Engineer: The target is PTS sugar transporter subunit IIA from Bacillota: MIVVVMGHGGYAKGVKLNLEMIVGIPEFMHFIDLTKEDDLYSFKNKVDLLLQEFNEEEEVLFVCDLLGATPFRVAAEICVSHPGKYYTAAGLNAMALMEIGMTDNRGLSIEELANRAVETTRSAVAKFPE

The binder starts as this nanobody: QVQLQESGGGLVQAGSSLRLACAATGSIRSILAMGWYRQAPGKQRGMVAIINSNGYTNYADSVKGRFTISRDNAKNTVYLQMNSLKPEDTATYYCHAGVILAGYKRLFLAEYWGQGTQVTVSS

The two are predicted to dock like this:
């Protein structure tokens, strides 16, 4: 399975730096940012070129910064052409990303991984004081 | 509750091998990483070897090539194979685990330490 973190500006790079400090970067995690130099087509091309490096049987989870924004919409279009094999999520927090990077995911389908990441995010949000 | 059970320490001569084991038990949502730290008298506790549950490993420079950390996911157990032991390896070895726990309506990070096992390497 493959995980592709995507976002605006330096989002994906920032996630990469965060994970490097805490756990190191697993070989299955990849990071692509939509930069100021990108338009829709150049960004989609960066994503397509990365995906061409993987076996066609690979399952993919996209992790995007913002629900409904360009990285998410590009991911969603790709997922439509890979039913049951590709999923996309948005708005995951650092605990969910750390759990993806550090745990043994081999017993999970990509859909199960996505569901767990959403569950972890929802269960690891708080403020203080309440 | 989460407990770490260590085993495998002892007194050996330089050049010998030892194998440490550490098993995590209890109600755990996810184990993120397990490994060993060591502390000699008068020294700070320092990392020896860590293995993430995905298999990624990290070693202190002083043990690279001599120590190997491994994991049995089915048993939530990690092993430290310590070869070519030197007197400088003499220390108390502590198992450490970083985990995600489920509490009331929340998940949270926790870390646990074993009680320590003594490894003594004589010349």
């Amino acid at each position: 399975m493959i995980v592709v973190v995507m976002g605006h500006g330096g989002y994906a790079k920032g996630v990469k730096l965060n994970l490097e400090m805490i756990v190191g970067i697993p070989e299955f995690m990849h990071f692509i940012d939509l930069t100021k130099e990108d338009d829709l087509y150049s960004f989609k091309n960066k994503v397509d070129l990365l995906l061409q490096e993987f076996n066609e049987e690979e399952e993919v989870l996209f992790v995007c910064d913002l629900l409904g924004a360009t990285p998410f919409r590009v991911a969603a279009e790709i997922c439509v052409s890979h039913p049951g094999k590709y999923y996309t999520a948005a708005g995951l927090n650092a605990m969910a990303l750390m759990e993806i990077g550090m745990t043994d995911n081999r017993g999970l389908s990509i859909e199960e991984l996505a569901n767990r990441a959403v569950e972890t995010t929802r269960s690891a949000v708080a403020k203080f004081p309440e | 509750q989460v407990q770490l059970q260590e085993s495998g320490g002892g007194l050996v001569q330089a050049g010998s091998s030892l194998r440490l084991a550490c098993a995590a038990t209890g109600s755990i949502r996810s184990i993120l990483a397990m490994g060993w730290y060591r502390q000699a008298p008068g020294k700070q506790r320092g990392m020896v070897a860590i293995i993430n549950s995905n298999g990624y490993t990290n070693y202190a420079d002083s043990v690279k090539g001599r120590f190997t950390i491994s994991r049995d996911n089915a048993k939530n157990t990690v092993y430290l194979q310590m070869n070519s032991l030197k007197p400088e390896d003499t220390a108390t070895y502590y198992c450490h685990a970083g985990v995600i726990l489920a509490g009331y309506k929340r998940l949270f990070l926790a870390e646990y330490w074993g009680q320590g096992t003594q490894v003594t390497v004589s010349s």

Where do they meet?

Analyst: Numbering each chain sequentially, the binder's CDR1 reaches target E99, E119 and M102. CDR2 lies against target V23, G24 and G101 to T103, while CDR3 covers target M95, M98, T120 and S123. All structures and binding outcomes here are computed, not measured.

Engineer: The first trial pairs S30Q with S53R. Binder S30 hydrogen-bonds to target E99, while binder S53 shares a backbone hydrogen bond with target M102 and rests against T103. How would this fare against the start?

Analyst: Likely far worse. No reliable pose emerges, so contacts cannot say which edit is responsible.

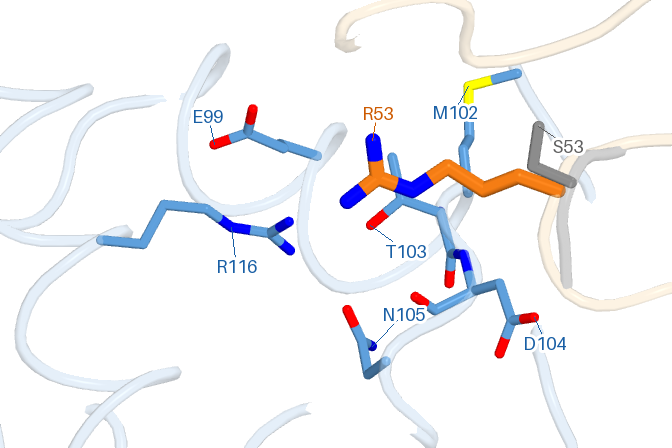
S53R is overlaid on the earlier pose near target M102 to D104, with the old side chain gray, the new orange and the target blue. The close-ups each come from a single predicted structure, whose polar contacts are dashed; the description keeps to bonds found in a majority of the models.

Engineer: Binder N52 hydrogen-bonds to the backbone of target V23. Binder L107 lies against target T120 and S123, bonding to the latter backbone to backbone. What does N52Y with L107V do to binding?

Analyst: It is predicted to impair binding greatly, leaving no trustworthy pose. Tyrosine may crowd the loop, or valine may fall short of the helix.

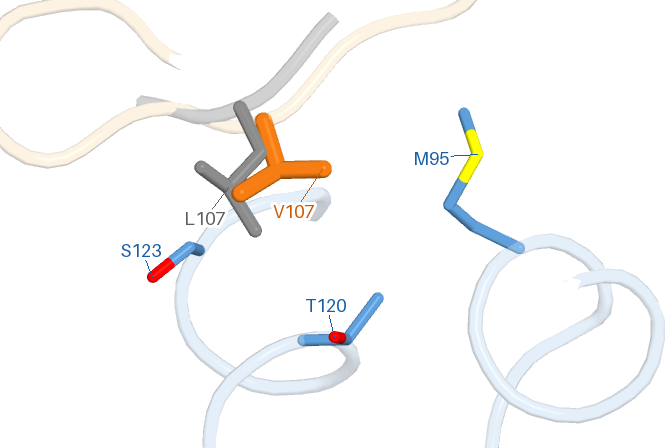
L107V is shown near target M95, T120 and S123.

Engineer: Which way does affinity move with S53N and R106T? The serine meets target M102 and T103, and the binder's arginine only grazes target S123 and A126.

Analyst: Sharply downward, in the prediction. The binder's placement is too uncertain to explain why.

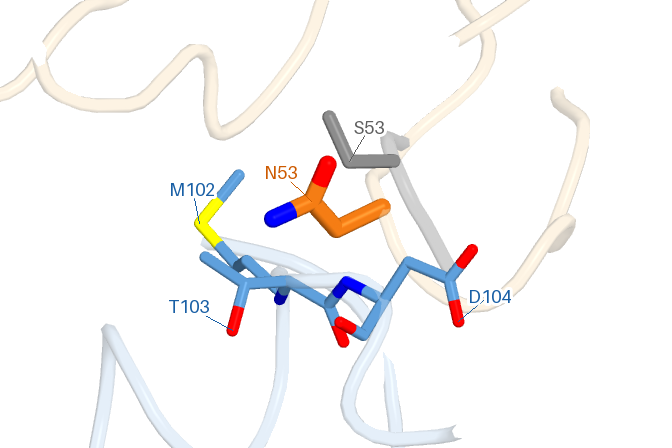
S53N is overlaid on the earlier pose beside target M102, T103 and D104.

Engineer: Binder L32 touches target M98 and M102, and binder L109 touches target M95 and M98. Is L32M with L109I a help, a hindrance or neither?

Analyst: A large predicted hindrance, with no dependable pose. Both replacements are hydrophobic, so shape may matter at one or both sites.

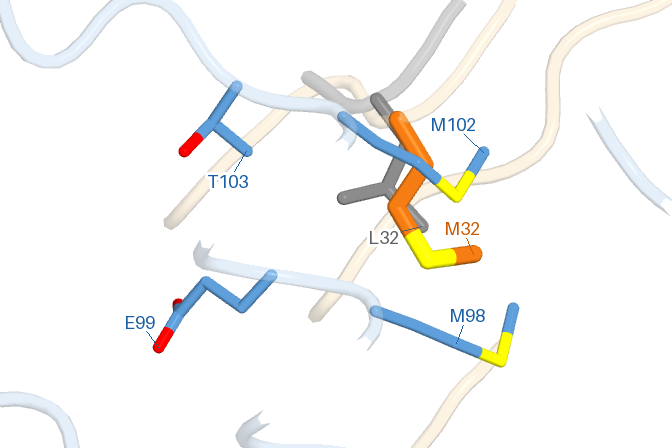
L32M is shown with target M98, E99, M102 and T103.

Engineer: How would S53T alone fare, replacing the serine against target M102 and T103?

Analyst: Likely worse than the start. The pose is unresolved, but threonine's branch may crowd the backbone hydrogen bond.

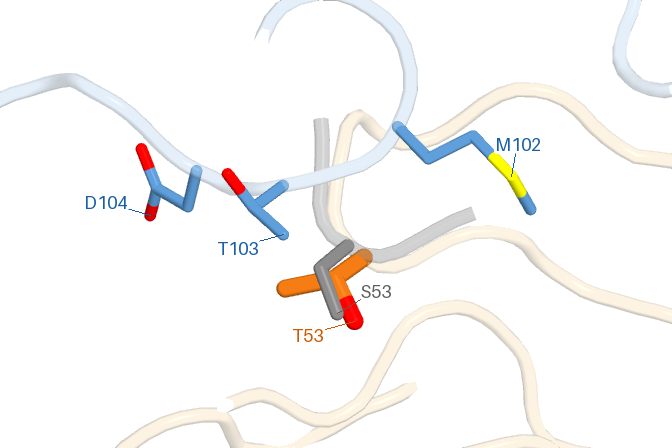
S53T is shown beside target M102, T103 and D104.

Engineer: Explain what S53Y does at that same contact.

Analyst: It severely impairs modelled binding. There is no credible pose to inspect, though the ring may be too bulky.

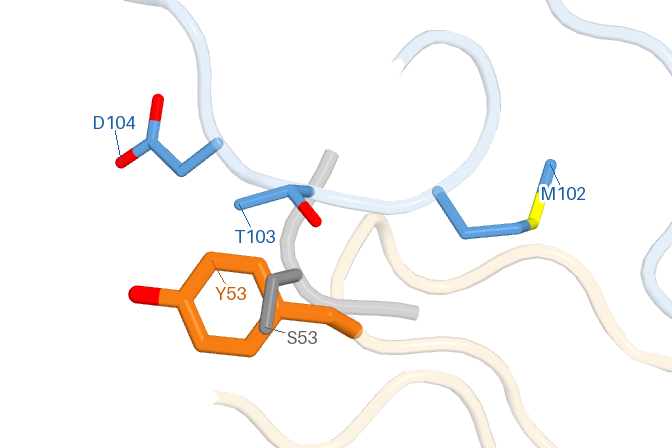
S53Y is shown beside target M102, T103 and D104.

Engineer: Binder Y56 rests on target G24, and binder L109 on target M95 and M98. Where does affinity go with Y56M and L109M?

Analyst: Upward, as computed, making this the best design so far. Binder M56 lies along target V23, G24, I25 and P26. Binder M109 keeps only target M95, and binder R106 gains target A126. Flexible methionine may follow the loop better than tyrosine, although neither edit is tested alone.

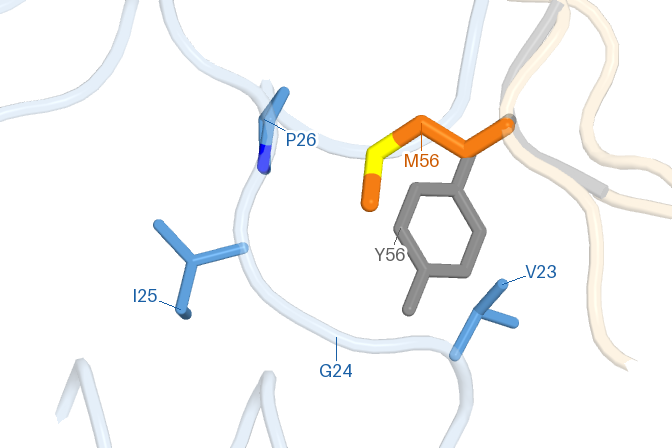
Y56M is shown along target V23 to P26.

Engineer: With both methionines kept, what is your verdict on S53R alone, where serine meets target M102 and T103?

Analyst: A major hindrance to expected binding, with no reliable pose. As with tyrosine, a large side chain probably lacks room.

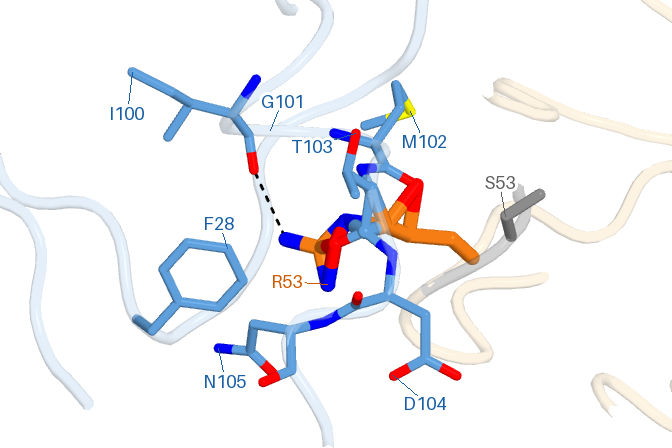
S53R is shown near target F28 and G101 to N105.

Engineer: Binder N52 now sits against target V23 and M102. How would N52S compare with the best design so far?

Analyst: Likely better, so it is kept. Serine retains both contacts, while contact with target T103 passes from binder S53 to N54. The smaller residue may let CDR2 settle more comfortably.

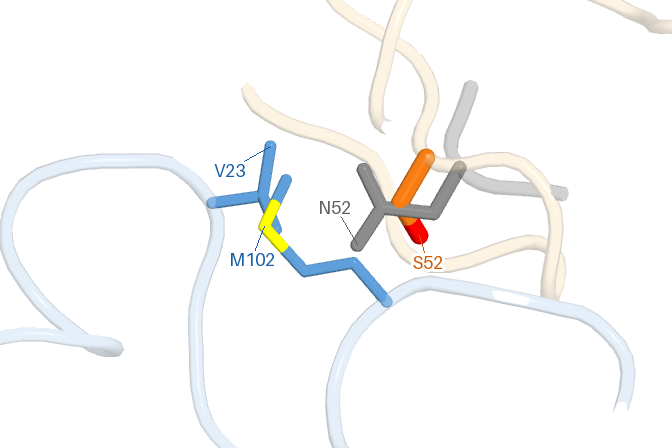
N52S is shown with target V23 and M102.

Engineer: Binder T57 only brushes target V23, and binder M109 leans on target M95. What do T57V and M109T do?

Analyst: They leave predicted binding about unchanged and are not carried forward. Valine stays peripheral, threonine scarcely reaches target M95, and binder L107 picks up that methionine, perhaps compensating.

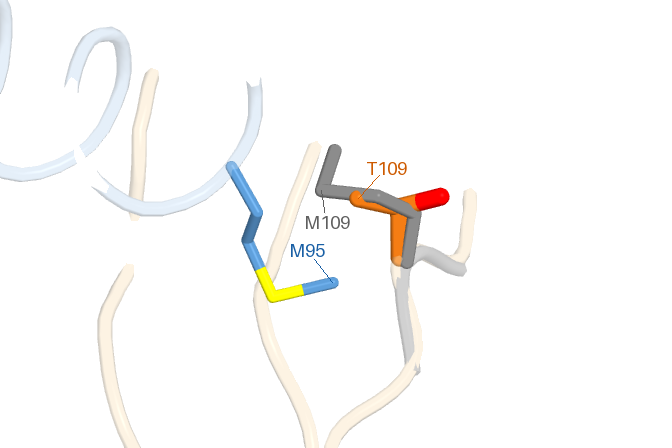
M109T is shown beside target M95.

Engineer: Binder A33 hardly reaches target M102, and binder N58 skims target I22 and V23. Which direction does affinity take with A33K and N58I?

Analyst: Upward in the model, and both edits stay. Binder K33 lies against target I22, V23 and M102, and binder I58 against target V23. Lysine's long hydrocarbon stem and the isoleucine plausibly cover more of this hydrophobic patch.

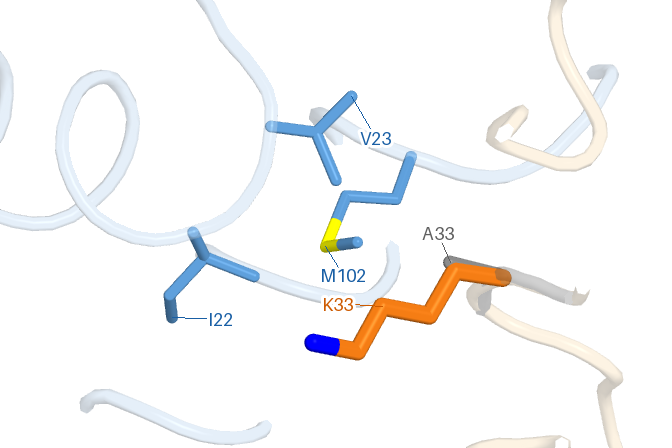
A33K is shown with target I22, V23 and M102.

Engineer: Binder S52 touches target V23 and M102, and binder S53 bonds to the backbone of that methionine. Binder N54 bonds to the backbones of target G101 and M102 and touches T103. Do S52R, S53V and N54D help or hinder?

Analyst: They are a large predicted hindrance. The pose shifts, with binder R52 bonding to the backbone of target E20. Binder V53 touches target M102 without the hydrogen bond, and binder D54 merely grazes target V23 to I25. Binder S30 loses target E99, and binder K33 loses target I22 and M102. Losing CDR2's original backbone bonds is a likely cause, but no single edit can be blamed.

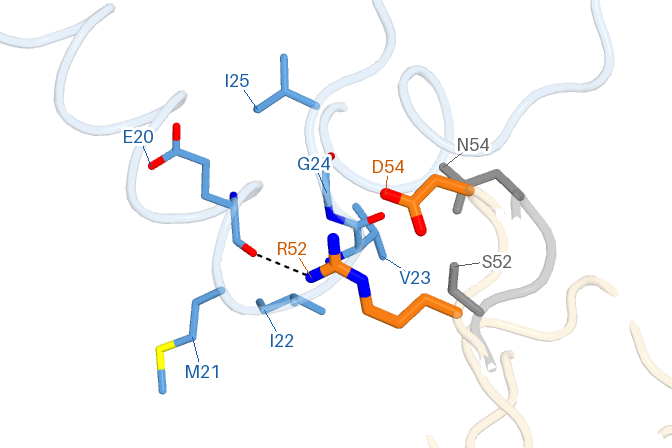
N54D and S52R are shown near target E20 to I25, with the old binder overlaid on the new pose.

Engineer: How would L107P fare? The leucine touches target T120 and shares a backbone hydrogen bond with S123.

Analyst: Likely worse than the best design so far. Proline touches target M95, S123 and A124, but the hydrogen bond is gone, and binder K33 loses target M102. Proline's lack of a backbone NH probably matters here.

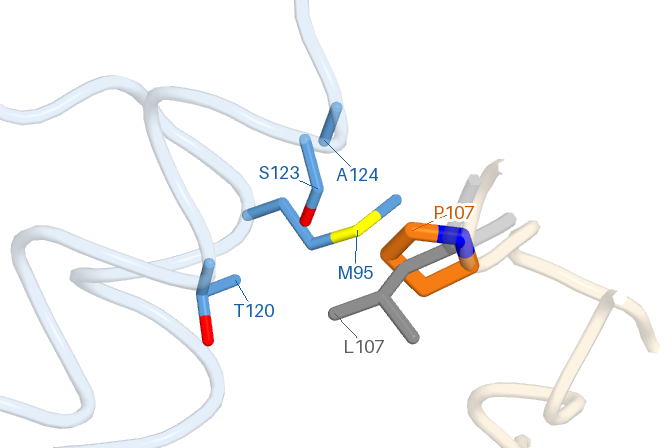
L107P is shown with target M95, T120, S123 and A124.

Engineer: Binder S53 and L107 hold their backbone bonds to target M102 and S123 respectively, and binder F108 just brushes target M95. Explain what S53N, L107F and F108Y do together.

Analyst: They enhance predicted binding and are all kept. Both backbone bonds survive. Binder N53 also touches target T103 and bonds to the backbone of D104, while binder F107 extends to target E119. Binder R29 regains a salt bridge to that glutamate, and binder Y108 stays peripheral. The added contacts may explain the gain, but S53N also appeared in a much poorer variant with R106T, so its own effect is uncertain.

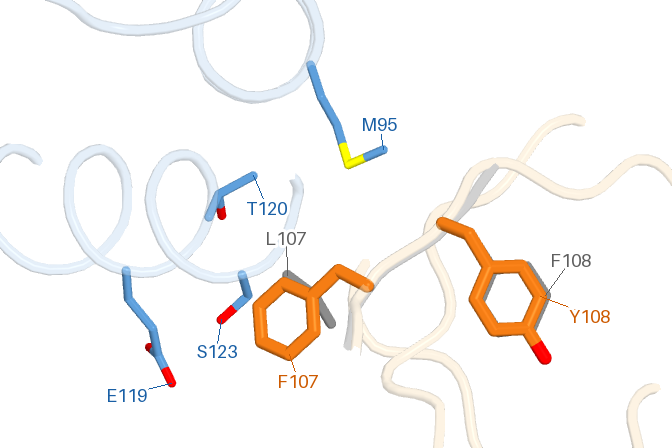
L107F and F108Y are shown near target M95, E119, T120 and S123.

Engineer: Binder M56 spans target V23 to P26, and binder I58 touches target V23. Where does affinity move with the reversions M56Y and I58N?

Analyst: Downward, by prediction. Tyrosine bonds to the backbone of target E27 but gives up G24 and I25, while asparagine only skims target I22. The new bond apparently cannot replace the lost packing.

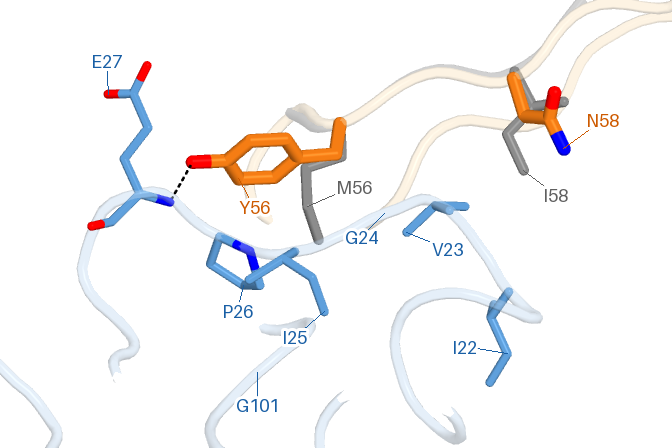
M56Y and I58N are shown along target I22 to E27.

Engineer: Which design is best overall?

Analyst: The one carrying A33K, N52S, S53N, Y56M, N58I, L107F, F108Y and L109M. It has a confidently modelled interface and is predicted to bind far better than the start: QVQLQESGGGLVQAGSSLRLACAATGSIRSILKMGWYRQAPGKQRGMVAIISNNGMTIYADSVKGRFTISRDNAKNTVYLQMNSLKPEDTATYYCHAGVILAGYKRFYMAEYWGQGTQVTVSS

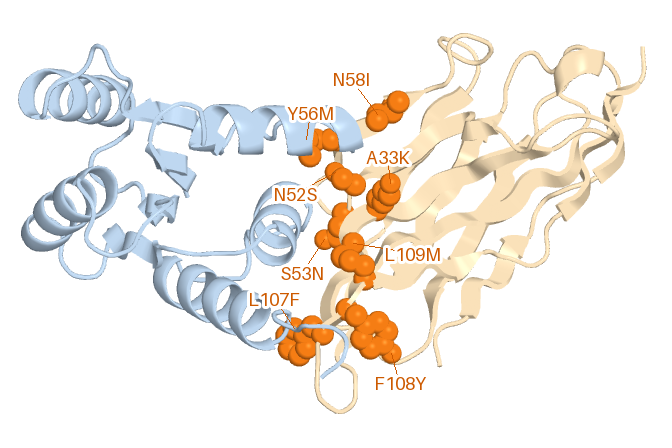
The final complex shows the target pale blue, the binder pale orange and the changed side chains as orange spheres.

Engineer: What does this target want from a binder?

Analyst: The predictions favor backbone hydrogen bonds from binder N53 and N54 to target G101, M102 and D104, and from binder position 107 to target S123. Binder R29 supplies positive charge for target E99 and E119, supported by a hydrogen bond from binder S30.

Around these, they favor nonpolar coverage: binder L32 and K33 on target M102, flexible binder M56 with I58 along the target's V23 loop, binder I100 and M109 on target M95, and binder F107 against target E119 to S123. Binder position 52 does best small. They disfavor threonine, tyrosine or arginine at 53, proline at 107, and combinations that break CDR2's backbone bonds.